Q: What is the target, and where does the binder sit?

A: It is a PaaI family thioesterase from Comamonadaceae. The binder, an antibody Fv, covers a patch of beta strands and neighbouring loops. All structures and effects here are predicted, and none is measured.

Q: These are the starting sequences.

Target: MRLIGAAQVPAPEGRVWVRLPELREELLNQLPAAHGGVIMALLDSVMSRAAGELPGAPSRTAVTVEMSSRFHRPGRGALLAEGWVVHATRSLCSCAAQLLDAEGRVVATGSGTFKYWLAPTTWQHHEKMPAKK

Binder: VH: DVQLQESGPSLVKPSQTLSLTCSVTGDSITMYYLSWIRKFPGNRLEYMGYVNYQGKAFYNPSLKSRISITRDTSKNQYYLDLNSVTTEDTATYYCANFSLSYWGQGTLVTVSA VL: DIVLTQSPATLSVTPGNSVSLSCRASQSISSFLHWYQQKSHESPRLLIKYASTLQSGIPSRFRGRGRGTRFRLSINSVETEDFGMYFCQQSYSSRYTFGGGTKLEIK

Co-folded model of the target and the binder:
């Protein structure tokens, strides 16, 4: 997110917000408007972060298994992505997201499944030098 | 062009519910976020909360037990309800888009016995 | 909550002179600071978004700058139409807050 100039900001309880205050020329398609890839990256980021920040989450890291996006209008000006958890199990998290333009209109919506990443116990033993099993 | 217009009673008695309508013309509200703001005597502005495009509302915690923001997409309208009002709720009430770049004209509501 | 402190509370100026209004945040808000003008019996009018982006239809004599906790609104060569209240507003946190305002009045 830092590469495109986006940053997480404080959000209402149960939500994750990532703002992109400036659409630099490199982020635009030929319309011009925000490139679809930039929009998908914002949607993915807020869903992944929502999964990891869920109270009681088994890990702060959740990786994308699949996501789906729907584009409703061109994204222009400053953008705001909002993500939240729909349903979680011990290992998986279903999330939803949306992206707003500078006027507060919905540019795109998203959904996805995320898997909590847990450090392997065997990997930890190898890092700490040989330990008795 | 989108236009926002607040409407409702200008006088409300203490302990009653303040109810306002924001009518939207020029576009459908189905994919839209809307904010309510109030301005007290003495020029203090307070953000009250917003409602998202799915109809879920998010409130200023100082108002959470008393406030309800809802919408009716078939009438293209938003609603503000504030319960158990006191004279301290006397203010000009505005609806505005989520980014606060576009505001209604405001409606003064006086809370008085 | 993020507190925005505006100073001065009142600023008296002769038309033609330049002024600068201050807004200070209680914590860093990056560039998520916006400026509004409100004249008597009117709704707030957005002047500047994101500290420095002048809005369409706003005269170029208005200029915003700042980042972090300190922000300023400058008006070069104040005109009689510029008198009124000025508010800053932060959108860094979803709990948007406003400054207490600066009244710009004729000297």
């Amino acid at each position: 997110m830092r590469l495109i100039g986006a940053a997480q900001v404080p959000a209402p309880e149960g939500r994750v917000w990532v703002r992109l205050p400036e659409l630099r020329e490199e982020l635009l398609n030929q319309l011009p408007a925000a490139h679809g890839g930039v929009i998908m990256a914002l949607l993915d980021s807020v869903m992944s972060r929502a999964a990891g920040e869920l109270p009681g989450a088994p890990s702060r890291t959740a990786v994308t298994v699949e996501m789906s996006s729907r584009f409703h209008r061109p994204g222009r000006g400053a953008l705001l992505a909002e993500g939240w958890v729909v349903h979680a199990t011990r290992s998986l998290c279903s999330c939803a997201a949306q992206l707003l333009d500078a006027e507060g209109r919905v540019v795109a919506t998203g959904s996805g499944t995320f898997k909590y990443w847990l450090a392997p116990t065997t990997w930890q033993h190898h890092e700490k030098m040989p330990a008795k099993k | 062009d989108v236009q926002l217009q607040e409407s409702g009673p200008s006088l409300v008695k203490p302990s009653q519910t303040l109810s306002l309508t924001c009518s939207v013309t020029g576009d459908s509200i189905t994919m839209y976020y809307l904010s309510w703001i109030r301005k007290f005597p003495g020029n203090r502005l307070e953000y009250m909360g917003y409602v998202n495009y799915q109809g879920k509302a998010f409130y200023n915690p100082s108002l959470k037990s008393r406030i309800s923001i809802t919408r009716d997409t078939s009438k293209n309208q938003y609603y503000l309800d504030l319960n158990s009002v006191t004279t301290e709720d006397t203010a000009t009430y505005y609806c505005a888009n989520f980014s606060l770049s576009y505001w209604g004209q405001g409606t003064l509501v006086t809370v008085s016995a | 909550d993020i507190v925005l402190t505006q100073s001065p509370a009142t600023l008296s100026v002769t038309p033609g002179n330049s002024v600068s209004l201050s807004c200070r945040a209680s914590q860093s808000i990056s560039s998520f600071l916006h400026w509004y003008q409100q004249k008597s019996h009117e709704s707030p009018r957005l002047l500047i978004k994101y500290a420095s982006t002048l809005q369409s239809g706003i005269p170029s004599r208005f200029r915003g700058r700042g980042r972090g906790t300190r922000f300023r609104l400058s008006i070069n060569s104040v005109e009689t139409e510029d008198f009124g209240m000025y508010f800053c507003q932060q959108s860094y946190s979803s709990r948007y807050t406003f400054g207490g305002g600066t009244k710009l009045e004729i000297k």

How are residues named?

A: H: and L: mark the binder's heavy and light chains, and unprefixed residues are the target's. Numbering is sequential along each chain. The baseline is the best design so far.

Q: In CDR-H2, H:Tyr50 rests on Pro12 and Trp17, while H:Asn52 grazes Arg15 and Gln98. Is binding enhanced by H:Y50R/H:N52I?

A: No, predicted binding is greatly diminished. No reliable bound arrangement emerges, so the cause is uncertain. Arginine may be a poor substitute for a ring against proline and tryptophan, especially near the positive Arg15.

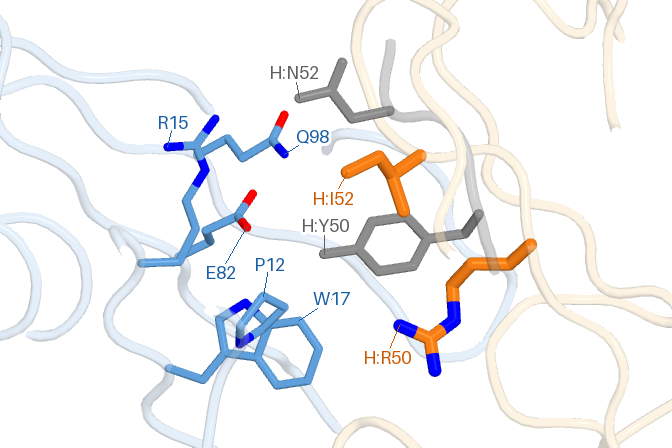
H:Y50R/H:N52I near Pro12, Arg15, Trp17 and Gln98, with old side chains gray, new ones orange and target residues blue. The close-ups each come from a single predicted structure, whose polar contacts are dashed; the text counts only contacts that most of the models share.

Q: H:Tyr102 in CDR-H3 has no lasting contact, and L:Ser91 in CDR-L3 hydrogen-bonds to Arg19 through its backbone. Could H:Y102R/L:S91D cost the binder some grip?

A: No, the predicted grip tightens, and this becomes the baseline. H:Arg102 forms a salt bridge with Glu103, and L:Asp91 adds one with Arg19. Complementary charge probably outweighs the hydrogen bond that H:Tyr53 loses to Gln98.

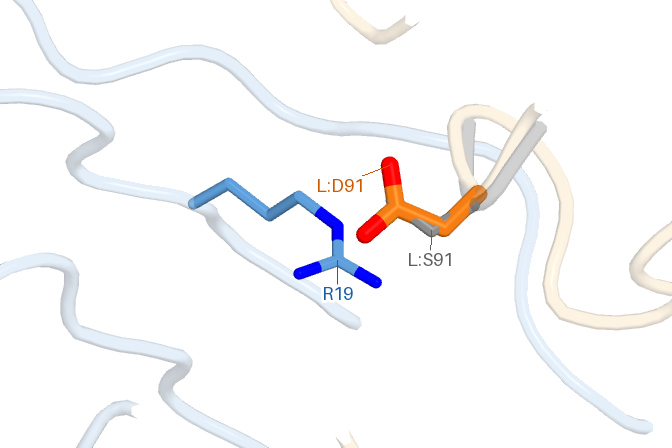
L:S91D beside Arg19.

Q: H:Asn97 touches and hydrogen-bonds to Glu103, and L:Ser93 lies against Pro10. Does H:N97T/L:S93V make the binder bind better?

A: No, it is predicted to bind worse. Both new residues keep touching their partners, but the shorter threonine loses the hydrogen bond. The backbone bond from L:Ser94 to Pro10 also goes, as does the H:Asp27 salt bridge with Arg105. These polar losses may explain the decline.

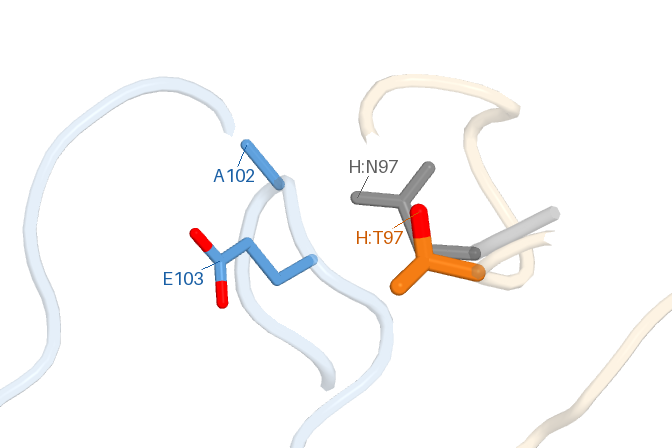
H:N97T beside Ala102 and Glu103.

Q: L:Tyr50 in CDR-L2 covers Pro21 and Ala78. With L:Ser93 again meeting Pro10, does L:Y50W/L:S93R hold on as well as the baseline?

A: No, in the model it holds on less well. The replacements reach the same partners, but L:Phe32 leaves Pro21 and L:Ser94 loses its backbone bond to Pro10. The extra bulk may displace neighbouring loops.

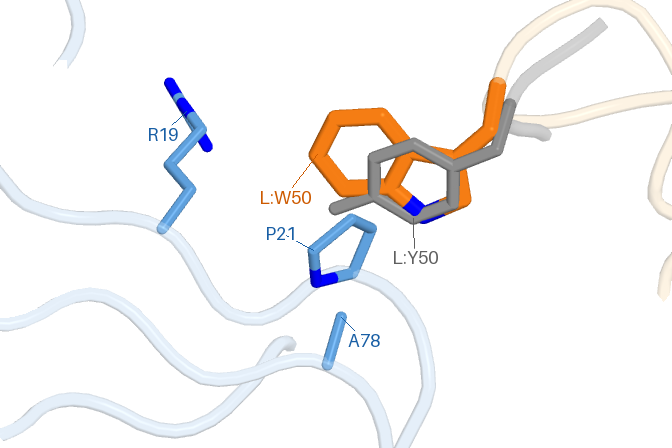
L:Y50W near Arg19, Pro21 and Ala78.

Q: H:Ala57 has no steady contact, while L:Asp91 pairs with Arg19. Is H:A57G/L:D91S likely to be harmful?

A: No, it is predicted to be about neutral, and the baseline stays. H:Gly57 makes no contact, and serine keeps the backbone bond while giving up the salt bridge. This suggests H:Arg102 supplied much of the earlier gain, unless the glycine masks a loss.

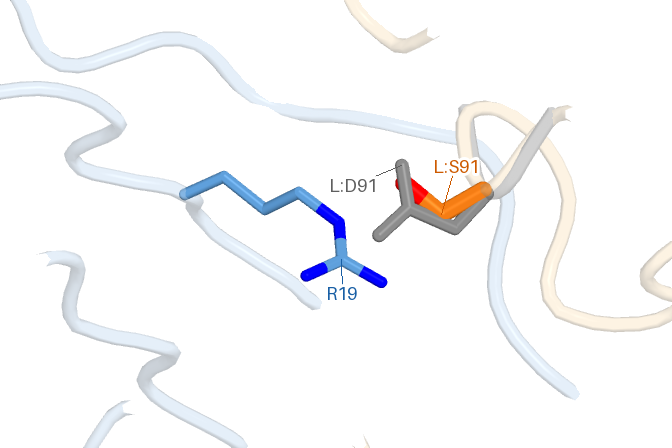
L:D91S beside Arg19.

Q: H:Tyr50 lies on Pro12 and Trp17, and L:Tyr92 on Val9 and Pro10. Does H:Y50S/L:Y92R bind more tightly than the baseline?

A: No, computed binding is weaker. Serine falls out of contact, arginine retains only Val9, and H:Tyr33 loses its hydrogen bonds to Glu82 and Gln98. Broad rings probably suit this nonpolar surface better, though either mutation could be responsible.

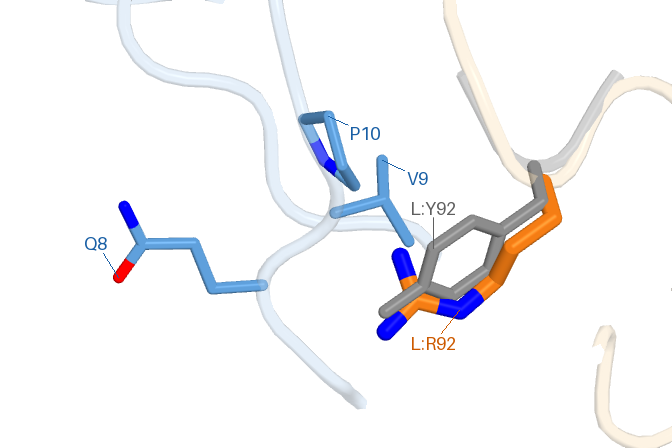
L:Y92R near Gln8, Val9 and Pro10.

Q: In CDR-H1, H:Tyr32 leans on Arg105. In CDR-L1, L:Phe32 touches Val9, Arg19 and Pro21. Is binding enhanced by H:Y32F/L:F32G?

A: No, predicted binding is essentially unaltered, so the baseline stays. H:Phe32 still meets Arg105, suggesting the hydroxyl is dispensable. Glycine gives up the light-chain ring's contacts, perhaps offset by a new hydrogen bond from L:Tyr50 to Arg19.

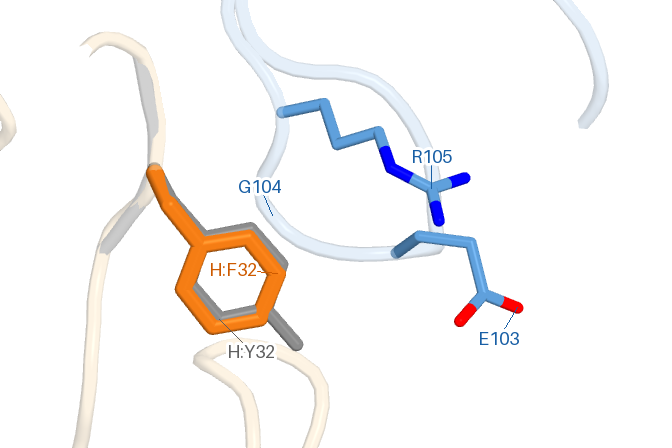
H:Y32F near Glu103, Gly104 and Arg105.

Q: H:Ser101 only brushes Ala102 and Glu103, and L:Ser93 adjoins Pro10. Could H:S101K/L:S93F loosen the grip?

A: Yes, the predicted grip loosens sharply. The complex cannot be placed with confidence, so no contacts explain it. Both small side chains become large ones, and crowding is a possibility.

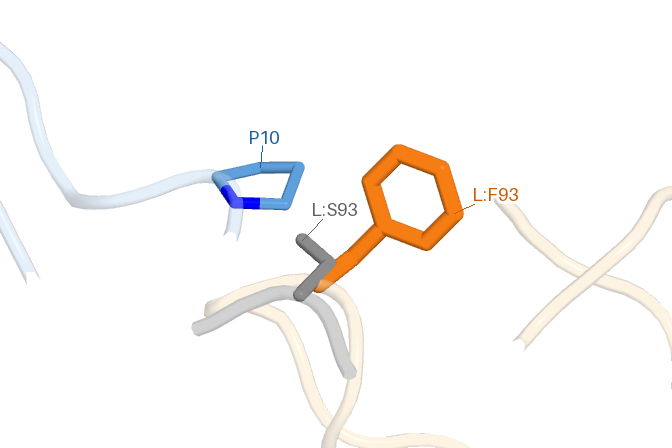
L:S93F beside Pro10.

Q: L:Ser94 bonds backbone to backbone with Pro10 and touches Ala11, Pro12 and Trp17, while H:Ala57 stays clear. Does H:A57G/L:S94W improve binding?

A: Yes, predicted binding goes up, and both mutations join the baseline. Tryptophan keeps those contacts and adds a hydrogen bond to the Ala11 backbone. Its broad ring plausibly covers the nonpolar patch better. The glycine still touches nothing and was part of a neutral variant, so tryptophan is the likelier contributor.

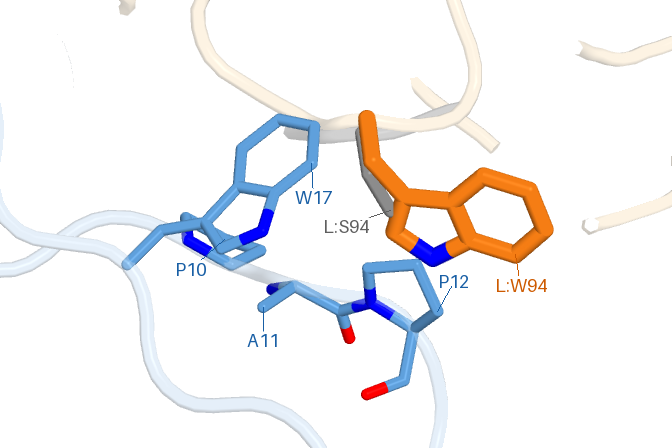
L:S94W among Pro10, Ala11, Pro12 and Trp17.

Q: H:Tyr53 sits against Gln98 and Val106, and H:Ser99 hydrogen-bonds to the Ala102 backbone. Does H:Y53S/H:S99H hold on as well as before?

A: Yes, and better in the prediction, making it the new baseline. H:Ser53 hydrogen-bonds to Gln98. H:His99 touches Leu80 and Ala102 and bonds to the Asp101 backbone. A compact polar group may fit better beside Gln98 while histidine fills more space, but their shares are unresolved.

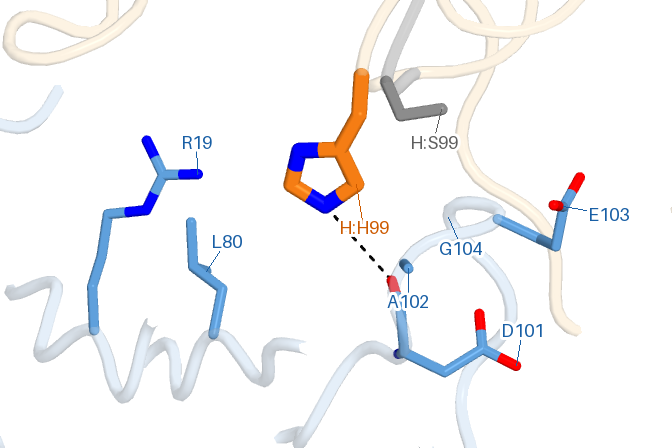
H:S99H near Leu80, Asp101 and Ala102.

Q: H:Ser53 now bonds to Gln98, and L:Asp91 keeps its salt bridge to Arg19. Is H:S53Y/L:D91H likely to be harmful?

A: Yes, the prediction is that it harms binding. Tyrosine bonds to Gln98 and regains Val106, while histidine replaces the salt bridge with a hydrogen bond. Elsewhere, H:Asn97 loses its bond to the Glu103 backbone, and L:Tyr50 its bond to Arg19. Since losing the salt bridge was tolerated earlier, the bulk of either ring may be the problem.

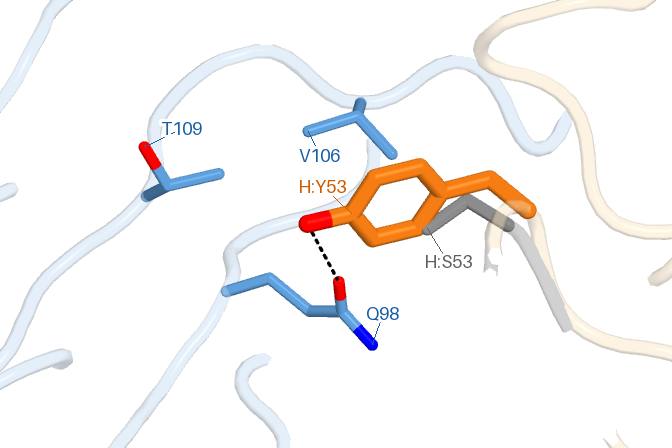
H:S53Y near Gln98, Val106 and Thr109.

Q: H:Leu34 makes no steady target contact, and H:His99 reaches Leu80, Asp101 and Ala102. Does H:L34W/H:H99L bind more tightly than the baseline?

A: Yes, it is predicted to bind more tightly, and both mutations are kept. H:Leu99 touches only Ala102, and H:Trp34 stays off the target. H:Tyr32 gains contact with Gly104, and L:Trp94 recovers a bond to Ala11 lost in the previous baseline. The direct contacts hardly explain the gain, which may come from better loop positioning.

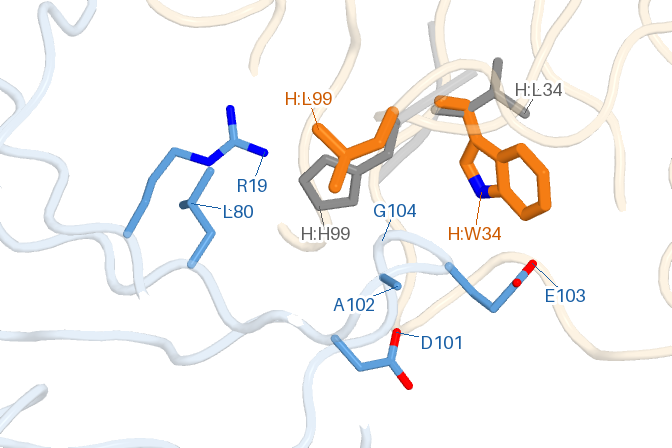
H:L34W/H:H99L with Leu80, Asp101 and Ala102.

Q: H:Ser53 bonds to Gln98, and L:Trp94 spans Pro10, Ala11, Pro12 and Trp17. Is binding enhanced by H:S53Y/L:W94S?

A: No, computed binding is greatly diminished. Tyrosine keeps the Gln98 bond and adds Val106. Serine touches the same residues as tryptophan but loses the Ala11 hydrogen bond and presumably covers less surface. Both mutations undo parts of earlier gains, so both may contribute.

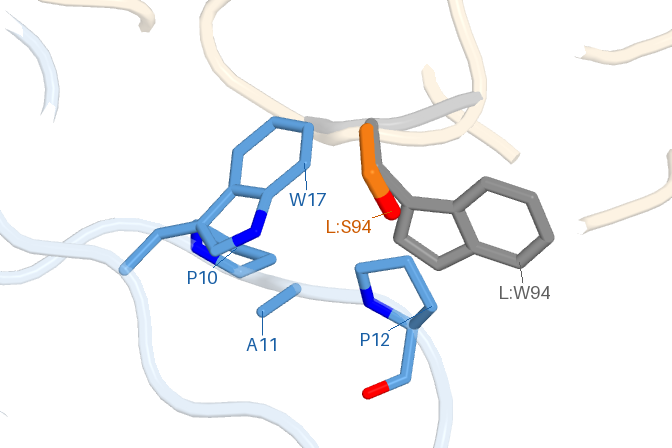
L:W94S among Pro10, Ala11, Pro12 and Trp17.

Q: L:Tyr50 bonds to Arg19 and covers Pro21 and Ala78, while L:Tyr92 meets Val9 and Pro10. Could L:Y50W/L:Y92W cost some grip?

A: Yes, the modelled grip loosens. L:Trp92 keeps the same partners, but L:Trp50 retains only Ala78. Hydrogen bonds from H:Tyr33 to Gly104 and from H:Asn97 to Glu103 also disappear. Both variants containing L:Trp50 fare worse, hinting that tyrosine fits better there.

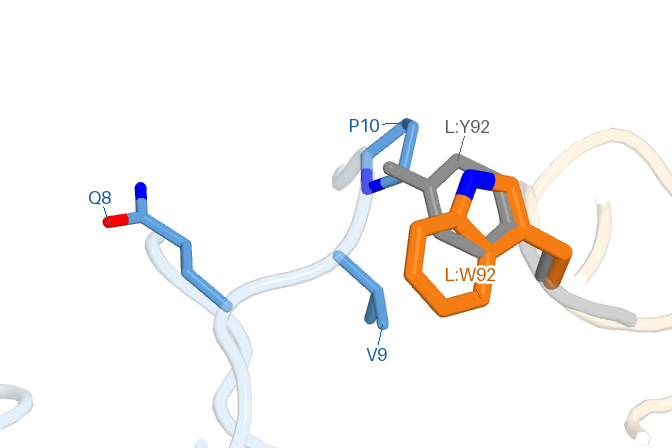
L:Y92W near Gln8, Val9 and Pro10.

Q: Which design is best overall?

A: The one carrying H:L34W/H:Y53S/H:A57G/H:S99L/H:Y102R/L:S91D/L:S94W. Its predicted binding is far better than the start's, and its interface is modelled with confidence.

Final sequence: VH: DVQLQESGPSLVKPSQTLSLTCSVTGDSITMYYWSWIRKFPGNRLEYMGYVNSQGKGFYNPSLKSRISITRDTSKNQYYLDLNSVTTEDTATYYCANFLLSRWGQGTLVTVSA VL: DIVLTQSPATLSVTPGNSVSLSCRASQSISSFLHWYQQKSHESPRLLIKYASTLQSGIPSRFRGRGRGTRFRLSINSVETEDFGMYFCQQDYSWRYTFGGGTKLEIK

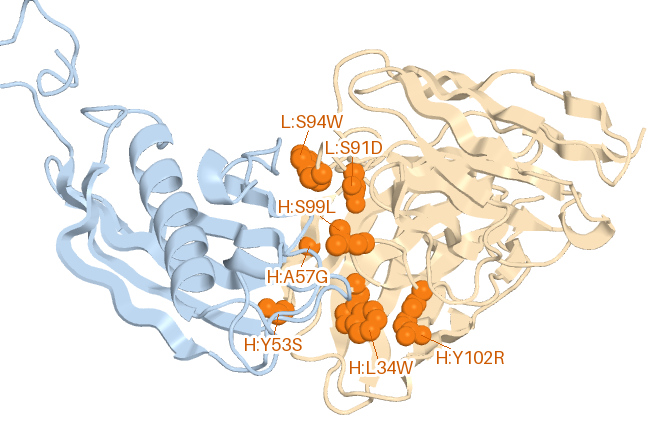
The final complex, with the target pale blue, the binder pale orange and side chains that differ from the start as orange spheres.

Q: What does this target want from a binder?

A: The predictions favor aromatic cover over Val9 through Pro12 and Trp17, from L:Trp94, L:Tyr92, H:Tyr50 and H:Phe58, with H:Phe98 against Trp17 and Leu100. They favor positive H:Arg102 opposite Glu103, while negative L:Asp91 opposite Arg19 seems optional. H:Tyr33, H:Ser53, H:Asn97 and L:Tyr50 supply hydrogen bonds to Glu82, Gln98, Glu103 and Arg19, and leucine suits H:99 when paired with H:Trp34.

They disfavor removing the ring at H:50, restoring tyrosine at H:53, putting tryptophan at L:50, and enlarging L:Ser93 or H:Ser101. Because mutations came in pairs, each single-position preference remains an inference.